Shaping a minibinder against prephenate dehydratase

The starting design is a helical minibinder of 65 residues, set against prephenate dehydratase from Candidatus Bipolaricaulota, possibly one domain of the enzyme.

Target sequence: MIKVAFQGELGAYGEEALHLHFGENCEPVPCVTFRDVFEAVKRKAVDYAVIPVENSIAGPVKEPQQLLQEYQPKIEGEIQLRVSHCLLGYPGSSLQTIKKVISHPQALAQSKKFLDQLGVENEPFYDTAGAAKWISEHKCTEVAAIASKKAAERYGLAILTESIESDSSNKTRFIIIR

Starting binder sequence: MDEDELLDEEEAREELREFLREEYGYENNEEFYEFYIELFIKENPSGEYTLAEAIEFFESFEGRI

Co-folded model of the target and the binder:
């Protein structure tokens, strides 16, 4: 089974991107940092990696582009992933029980219209899938996360609202390296 | 600018904006970057800031969605 590295927690958009390209018959390998991803490829600890290089809202992703120059890996291709944010809650949650929303600042910013209408507190979290994981572990019906539909499936969370991103053209371009 | 110099809220906002203009695409998506600035101030309610703290806040998240 081929191994594919990505940055983030299982359920992250990077994992979704690698499955879009490689299908389900691969082993996702989560890495804490982008440098760890490039090192895993260099050491041949993985067969491939997926690296975000540009988001249509946030622009170029600076650190991965710097690492591409430093490591000069072989580029095998690229893929675009449509980014669709969902509001996720622990089973039994509803829009009426939520008092706080946690997620990566980029996901919070990209969902601003929805969050303004919801009118609850926002709090930054280290990534989207990590926020979903936190909800599943703490079982709190007063805190929701913004993450992907895949994160909801992985962590057994309820999707309270789908497609909350303000711009429906939100997409991230990933490069596949080896 | 000395990144360790203490700034008040207005100074911190303006210094972070200037950093984002120079190093990122602030002009191409001001609303998006203003969200980050507001979030930084909210998460650091002390009223005293350094440019180093503001930059670290932004860059610790960059690309890791």
């Amino acid at each position: 089974m081929i191994k594919v590295a990505f940055q983030g927690e299982l359920g992250a958009y990077g994992e979704e991107a690698l499955h879009l390209h490689f299908g389900e018959n691969c082993e996702p390998v989560p890495c804490v940092t982008f440098r760890d991803v490039f090192e895993a490829v260099k050491r041949k600890a993985v067969d491939y990696a997926v690296i975000p290089v540009e988001n249509s809202i946030a622009g170029p992703v600076k650190e991965p582009q710097q690492l591409l120059q430093e490591y000069q890996p072989k580029i095998e291709g690229e893929i675009q992933l449509r980014v669709s944010h969902c509001l996720l809650g622990y089973p039994g949650s509803s829009l009426q029980t939520i008092k706080k929303v946690i997620s990566h600042p980029q996901a919070l910013a990209q969902s601003k219209k929805f969050l303004d209408q919801l009118g609850v507190e926002n709090e930054p979290f280290y990534d989207t899938a990590g926020a979903a994981k936190w909800i599943s572990e703490h079982k709190c019906t007063e805190v929701a996360a913004i993450a992907s539909k895949k994160a909801a499936e992985r962590y057994g969370l309820a999707i309270l609202t789908e497609s909350i991103e303000s711009d429906s053209s939100n997409k991230t371009r990933f490069i596949i390296i080896r | 600018m000395d990144e360790d110099e203490l700034l008040d809220e207005e100074e911190a906002r303006e210094e972070l904006r200037e950093f984002l203009r120079e190093e990122y695409g602030y002009e191409n998506n001001e609303e998006f970057y203003e969200f980050y600035i507001e979030l930084f101030i909210k998460e650091n309610p002390s009223g005293e800031y350094t440019l180093a703290e503001a930059i670290e806040f932004f860059e610790s998240f960059e690309g890791r969605i």

Every structure here is computed, and every verdict on binding comes from a prediction rather than a measurement.

The binder's first helix reaches target K62. Its second lays F32, F35, Y36 and L39 across a patch formed by target P105, Q106, A109 and P124. Its third brings F61 to target H104, and the tail, R64 and I65, extends toward target F34 and T128. All substitutions are in the binder, and each variant is built from and compared with the running best, initially this design.

Problem. Binder E62, in the third helix, rests against target V61 and hydrogen-bonds to the backbone of target K62 and E63. Binder I65 nestles among target Y13, H104, Q106, A107 and T128. Does E62K+I65T make this binder stickier to the target?

Solution. No, it is predicted to be far less sticky, with no reliable placement. A positive charge near target K62 could hurt, as could a smaller, more polar tail residue.

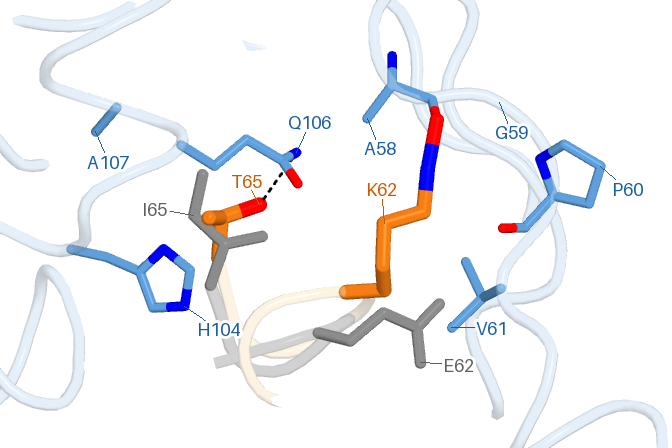
E62K+I65T near target V61, H104 and Q106, with old side chains gray, new ones orange and target residues blue. These views use one predicted model apiece and draw its polar contacts as dashes; only those that persist from model to model count as bonds in the text.

Problem. Binder F35, in the second helix, covers target L108 and A109. Does F35A weaken or strengthen the association?

Solution. It weakens the predicted association. A35 touches target P105 instead, and the binder shifts: E31 gains a salt bridge to target K112, but E23 loses its own to target K62 and F32 leaves target A58. Removing the ring probably costs more than this rearrangement repays.

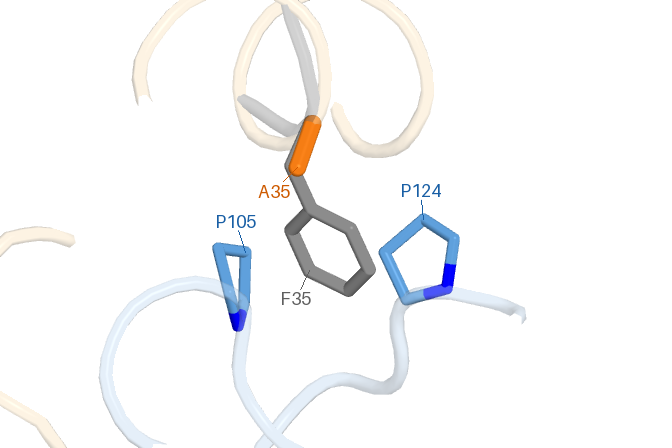
F35A near target P105 and P124, with the old binder laid onto the new pose.

Problem. Binder F35 lies over target L108 and A109, while F61, in the third helix, lies against target H104, P105 and P124. What is the effect of F35A+F61Y on binding?

Solution. Negative, by prediction. Y61 keeps the backbone hydrogen bond to target H104, but its ring now meets target Y126. The same contacts with target K62 and A58 vanish as with F35A alone, suggesting that the alanine drives the loss.

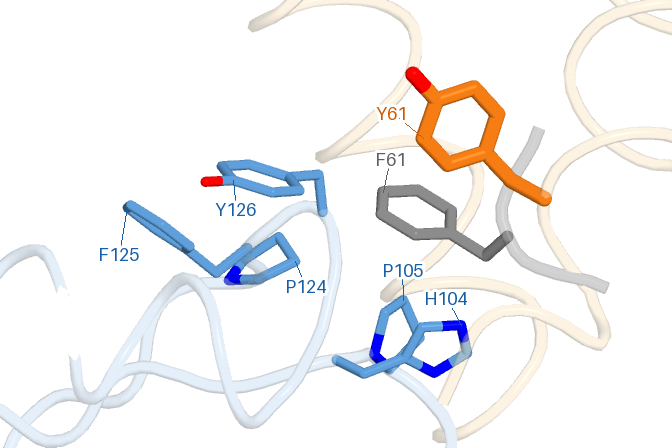
F61Y near target H104, P105 and Y126.

Problem. In the binder's first helix, E23 forms a salt bridge with target K62 and Y24 leans on that lysine. Does E23S+Y24H make the binder stickier?

Solution. No, it is expected to be much less sticky, and the modelled complex is uncertain. Losing both an acid and a broad ring may leave the lysine poorly held.

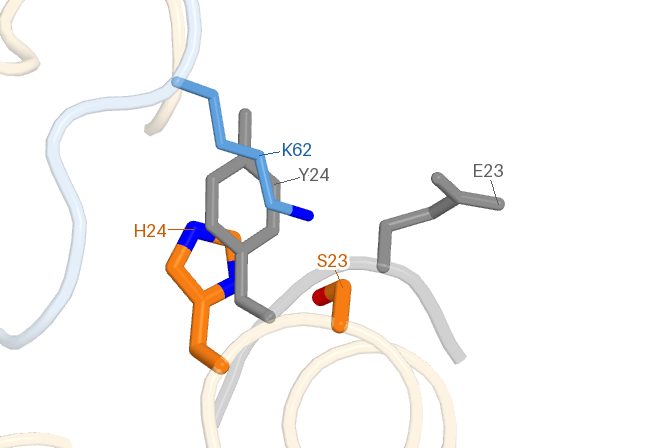
E23S+Y24H beside target K62.

Problem. Binder K42, in the second helix, hydrogen-bonds to the backbone of target N122, and I65 fills the hollow by target H104 and A107. Does K42R+I65Y weaken or strengthen the association?

Solution. The computed association weakens. R42 adds a hydrogen bond to target N122, and Y65 bonds to target N55, Q106 and T172 but gives up H104 and A107. Those polar links may not replace isoleucine's snug fit, although the arginine could also contribute.

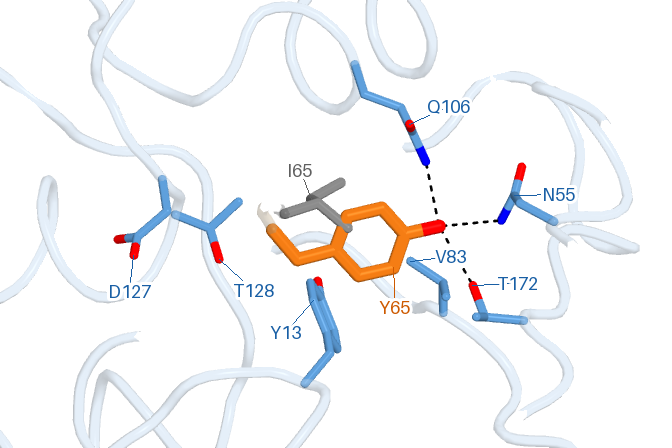
I65Y among target Y13, N55, Q106 and T172.

Problem. Binder F35 sits on target L108 and A109. In the tail, R64 lies along target Q7 and F34 and pairs with target E63. What is the effect of F35W+R64H on binding?

Solution. Strongly negative in the prediction, which yields no trustworthy arrangement. Tryptophan may crowd the target helix, and histidine, short and mostly neutral, is unlikely to preserve the salt bridge.

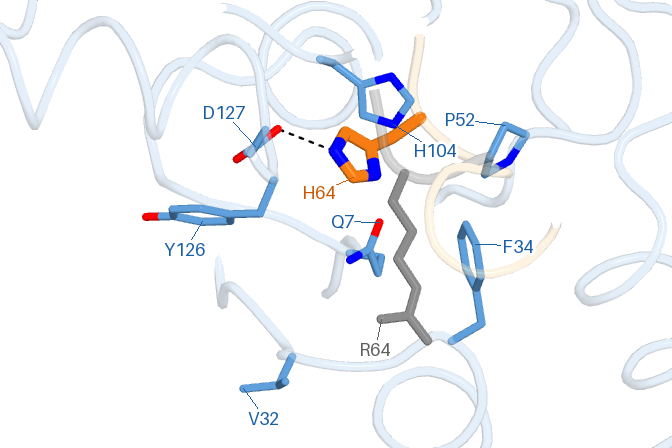
R64H near target Q7, F34 and H104.

Problem. Binder L39, in the second helix, spans target P105 and P124, and R64 offers its charge to target E63. Does L39Q+R64F make the binder stickier?

Solution. No, it is predicted to be far less sticky, without a dependable pose. A polar amide seems ill suited to two proline rings, and phenylalanine cannot form a salt bridge. Either change could be responsible.

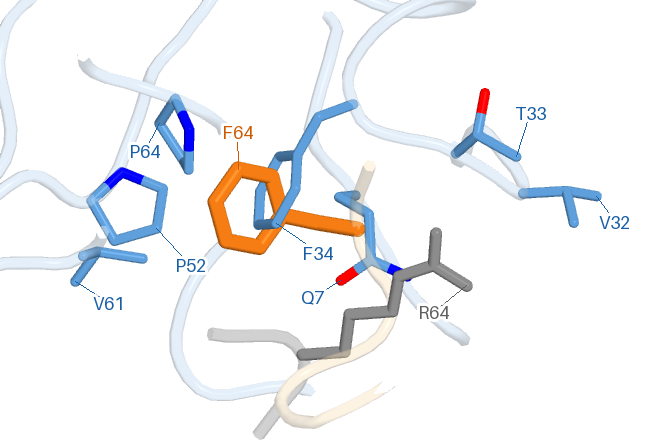
R64F near target Q7 and F34, with the variant laid onto the earlier design's pose.

Problem. Binder F61 sets its ring against target H104, P105 and P124, and its backbone bonds to H104. Does F61Y alone weaken or strengthen the association?

Solution. It strengthens the predicted association and becomes the running best. Y61 retains those contacts, and binder F32 additionally reaches target I57. The hydroxyl has no evident partner, so the contacts do not fully explain the gain. The earlier loss with F35A+F61Y now points more firmly to the alanine.

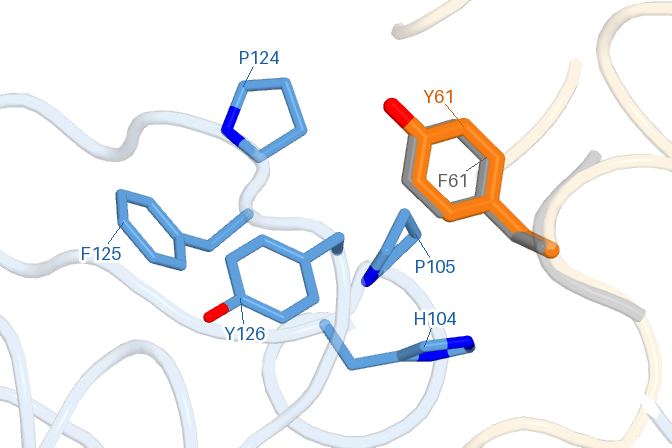
F61Y beside target H104, P105 and P124.

Problem. Binder Y24 rests on target K62, and binder K42 bonds to the backbone of target N122. What is the effect of Y24D+K42Q on binding?

Solution. Sharply negative, as modelled, with the binder's position unresolved. Aspartate may be too short to engage the lysine, while glutamine removes a charge near target E123.

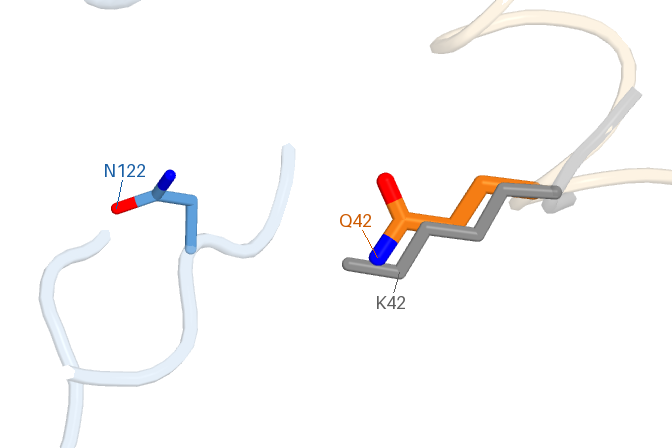
K42Q near target N122, with the variant laid onto the earlier design's pose.

Problem. Binder E23 pairs with target K62, while binder E62 touches target V61 and bonds to the backbone of that lysine. Does E23D+E62M make the binder stickier?

Solution. No, it is expected to be much less sticky, and no credible pose emerges. Aspartate keeps the charge but shortens the reach, and methionine cannot donate a side-chain hydrogen bond and accepts one poorly. Either might loosen this edge.

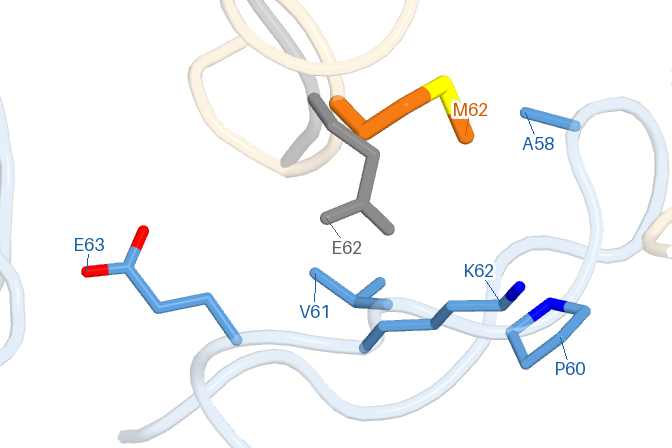
E62M near target V61, K62 and E63.

Problem. Binder E23 holds target K62 by charge, and F35 now covers target L108, A109 and K112. Does E23S+F35V weaken or strengthen the association?

Solution. It greatly weakens the computed association, leaving the placement in doubt. Serine lacks the charge, and valine is both smaller than phenylalanine and less comfortable in a helix. Their shares cannot be separated.

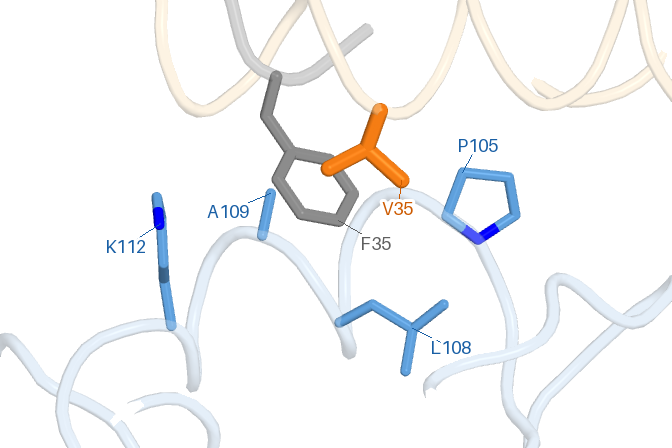
F35V beside target L108, A109 and K112.

Problem. Binder F32 touches target I57, A58, Q106 and A109, one helical turn from F35 on target L108, A109 and K112. What is the effect of F32L+F35A on binding?

Solution. Positive, by prediction, and both substitutions join Y61 in the running best. L32 settles on target P105, Q106 and A109, with A35 also on P105. Binder E31 pairs with target K112 and Y24 hydrogen-bonds to target K62, while the E23 salt bridge and bonds to target I57 and A58 disappear. Only F32L distinguishes this design from the weaker F35A+F61Y variant, so leucine makes the difference in this setting, perhaps by letting the trimmed helix seat better.

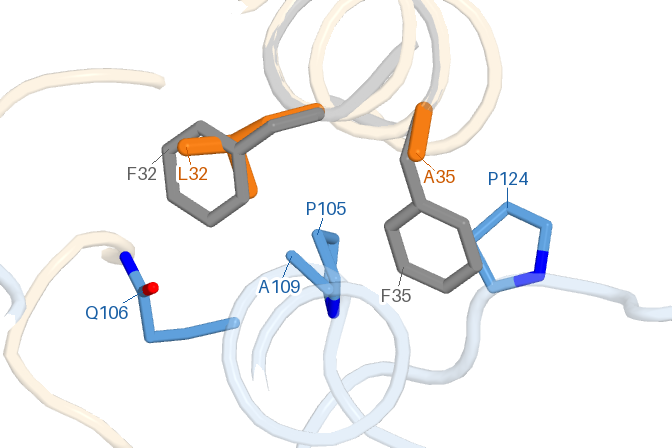
F32L+F35A near target P105, Q106 and A109, with the old binder laid onto the new pose.

Problem. Binder L39 now contacts target P105, P124, F125 and Y126, and binder E62 bonds to the backbone of target K62. Does L39F+E62V make the binder stickier?

Solution. No, it is predicted to be far less sticky. F39 loses target Y126, V62 only grazes target F34 and V61, and binder Y24 and K42 lose hydrogen bonds. The ring may pry the helix out of position, or valine may leave a polar spot unsatisfied.

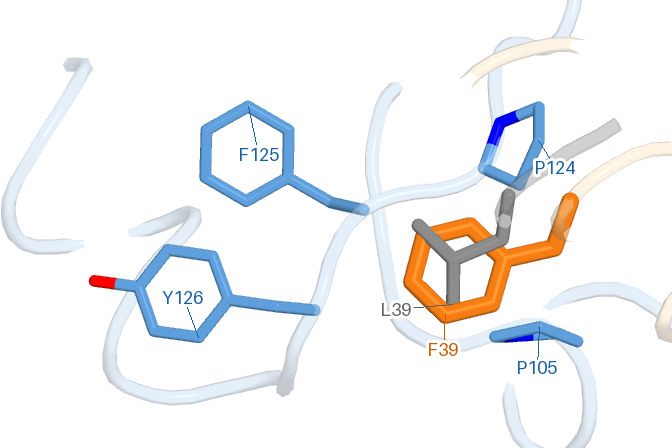
L39F against target P105, P124, F125 and Y126.

Problem. Binder E43, in the second helix, now has no lasting target contact, while E62 bonds to the backbone of target K62. Does E43M+E62Q weaken or strengthen the association?

Solution. The modelled association strengthens, and both are carried forward. M43 lies against target Y126, a plausible gain since methionine suits aromatic faces. Q62 only brushes target K62 and H104, and binder Y24 loses its hydrogen bond. Neither substitution is tested alone, so the credit remains open.

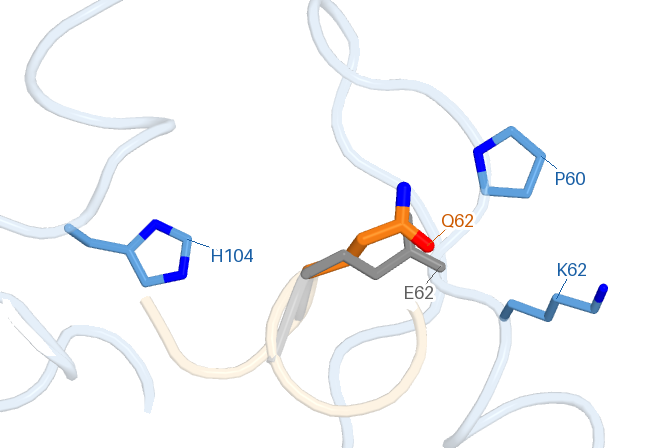
E62Q near target P60, K62 and H104.

Problem. Binder Y24 now makes only glancing contact with target K62, and E31, in the second helix, forms a salt bridge with target K112. What is the effect of Y24Q+E31D on binding?

Solution. Positive in the prediction, giving a new running best. Q24 hydrogen-bonds to target K62, and D31 keeps the salt bridge despite approaching the like charge of target D116. Binder F58 also meets the lysine at target position 62, and binder Q62 bonds to the backbone of target P60 and K62. A better organized polar cluster may explain the gain, though the two substitutions are not separated.

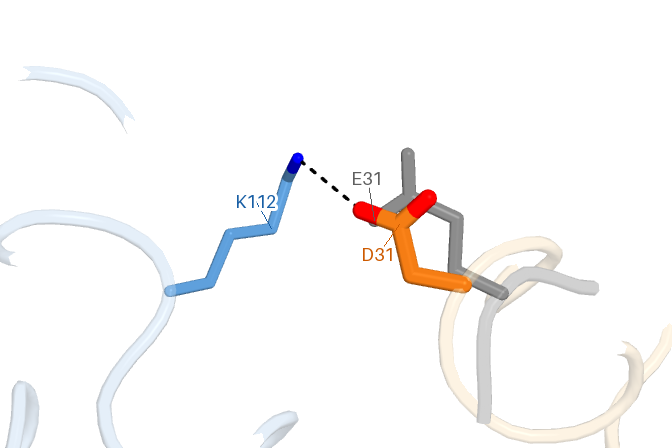
E31D beside target K112.

This design is the overall best, carrying Y24Q+E31D+F32L+F35A+E43M+F61Y+E62Q. Its interface is confidently modelled, and it is predicted to bind far better than the start.

Final binder sequence: MDEDELLDEEEAREELREFLREEQGYENNEDLYEAYIELFIKMNPSGEYTLAEAIEFFESYQGRI

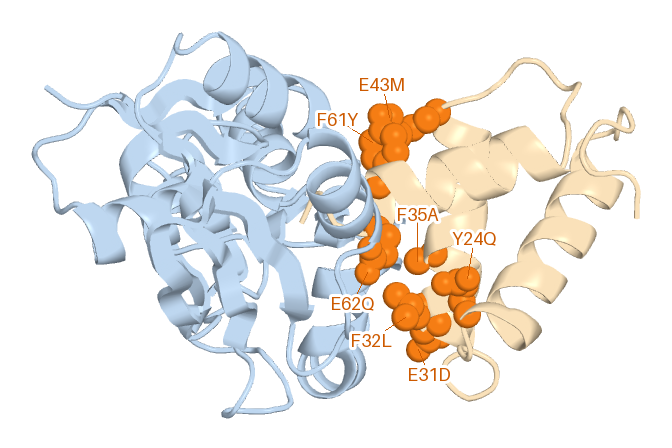
The whole final complex, with the target pale blue, the binder pale orange and side chains that differ from the start as orange spheres.

What does this target want? Over target P105, Q106, A109 and P124, the predictions favor a modestly sized nonpolar face: binder L32 together with A35, backed by Y36 and L39. At target Y126 they favor binder M43 and Y61, whose backbone also holds target H104. Around target K62 they favor glutamines at binder positions 24 and 62, and opposite target K112 an acid at binder position 31. In the tail, they favor keeping R64 for target E63 and I65 for the hollow by target A107 and T128.

The predictions disfavor alanine at binder position 35 while F32 remains. With less certainty, since these changes come in pairs, they also disfavor glutamine or phenylalanine at binder position 39, lysine or nonpolar residues at 62, histidine or aspartate at 24, tryptophan or valine at 35, and replacing E23, K42, R64 or I65.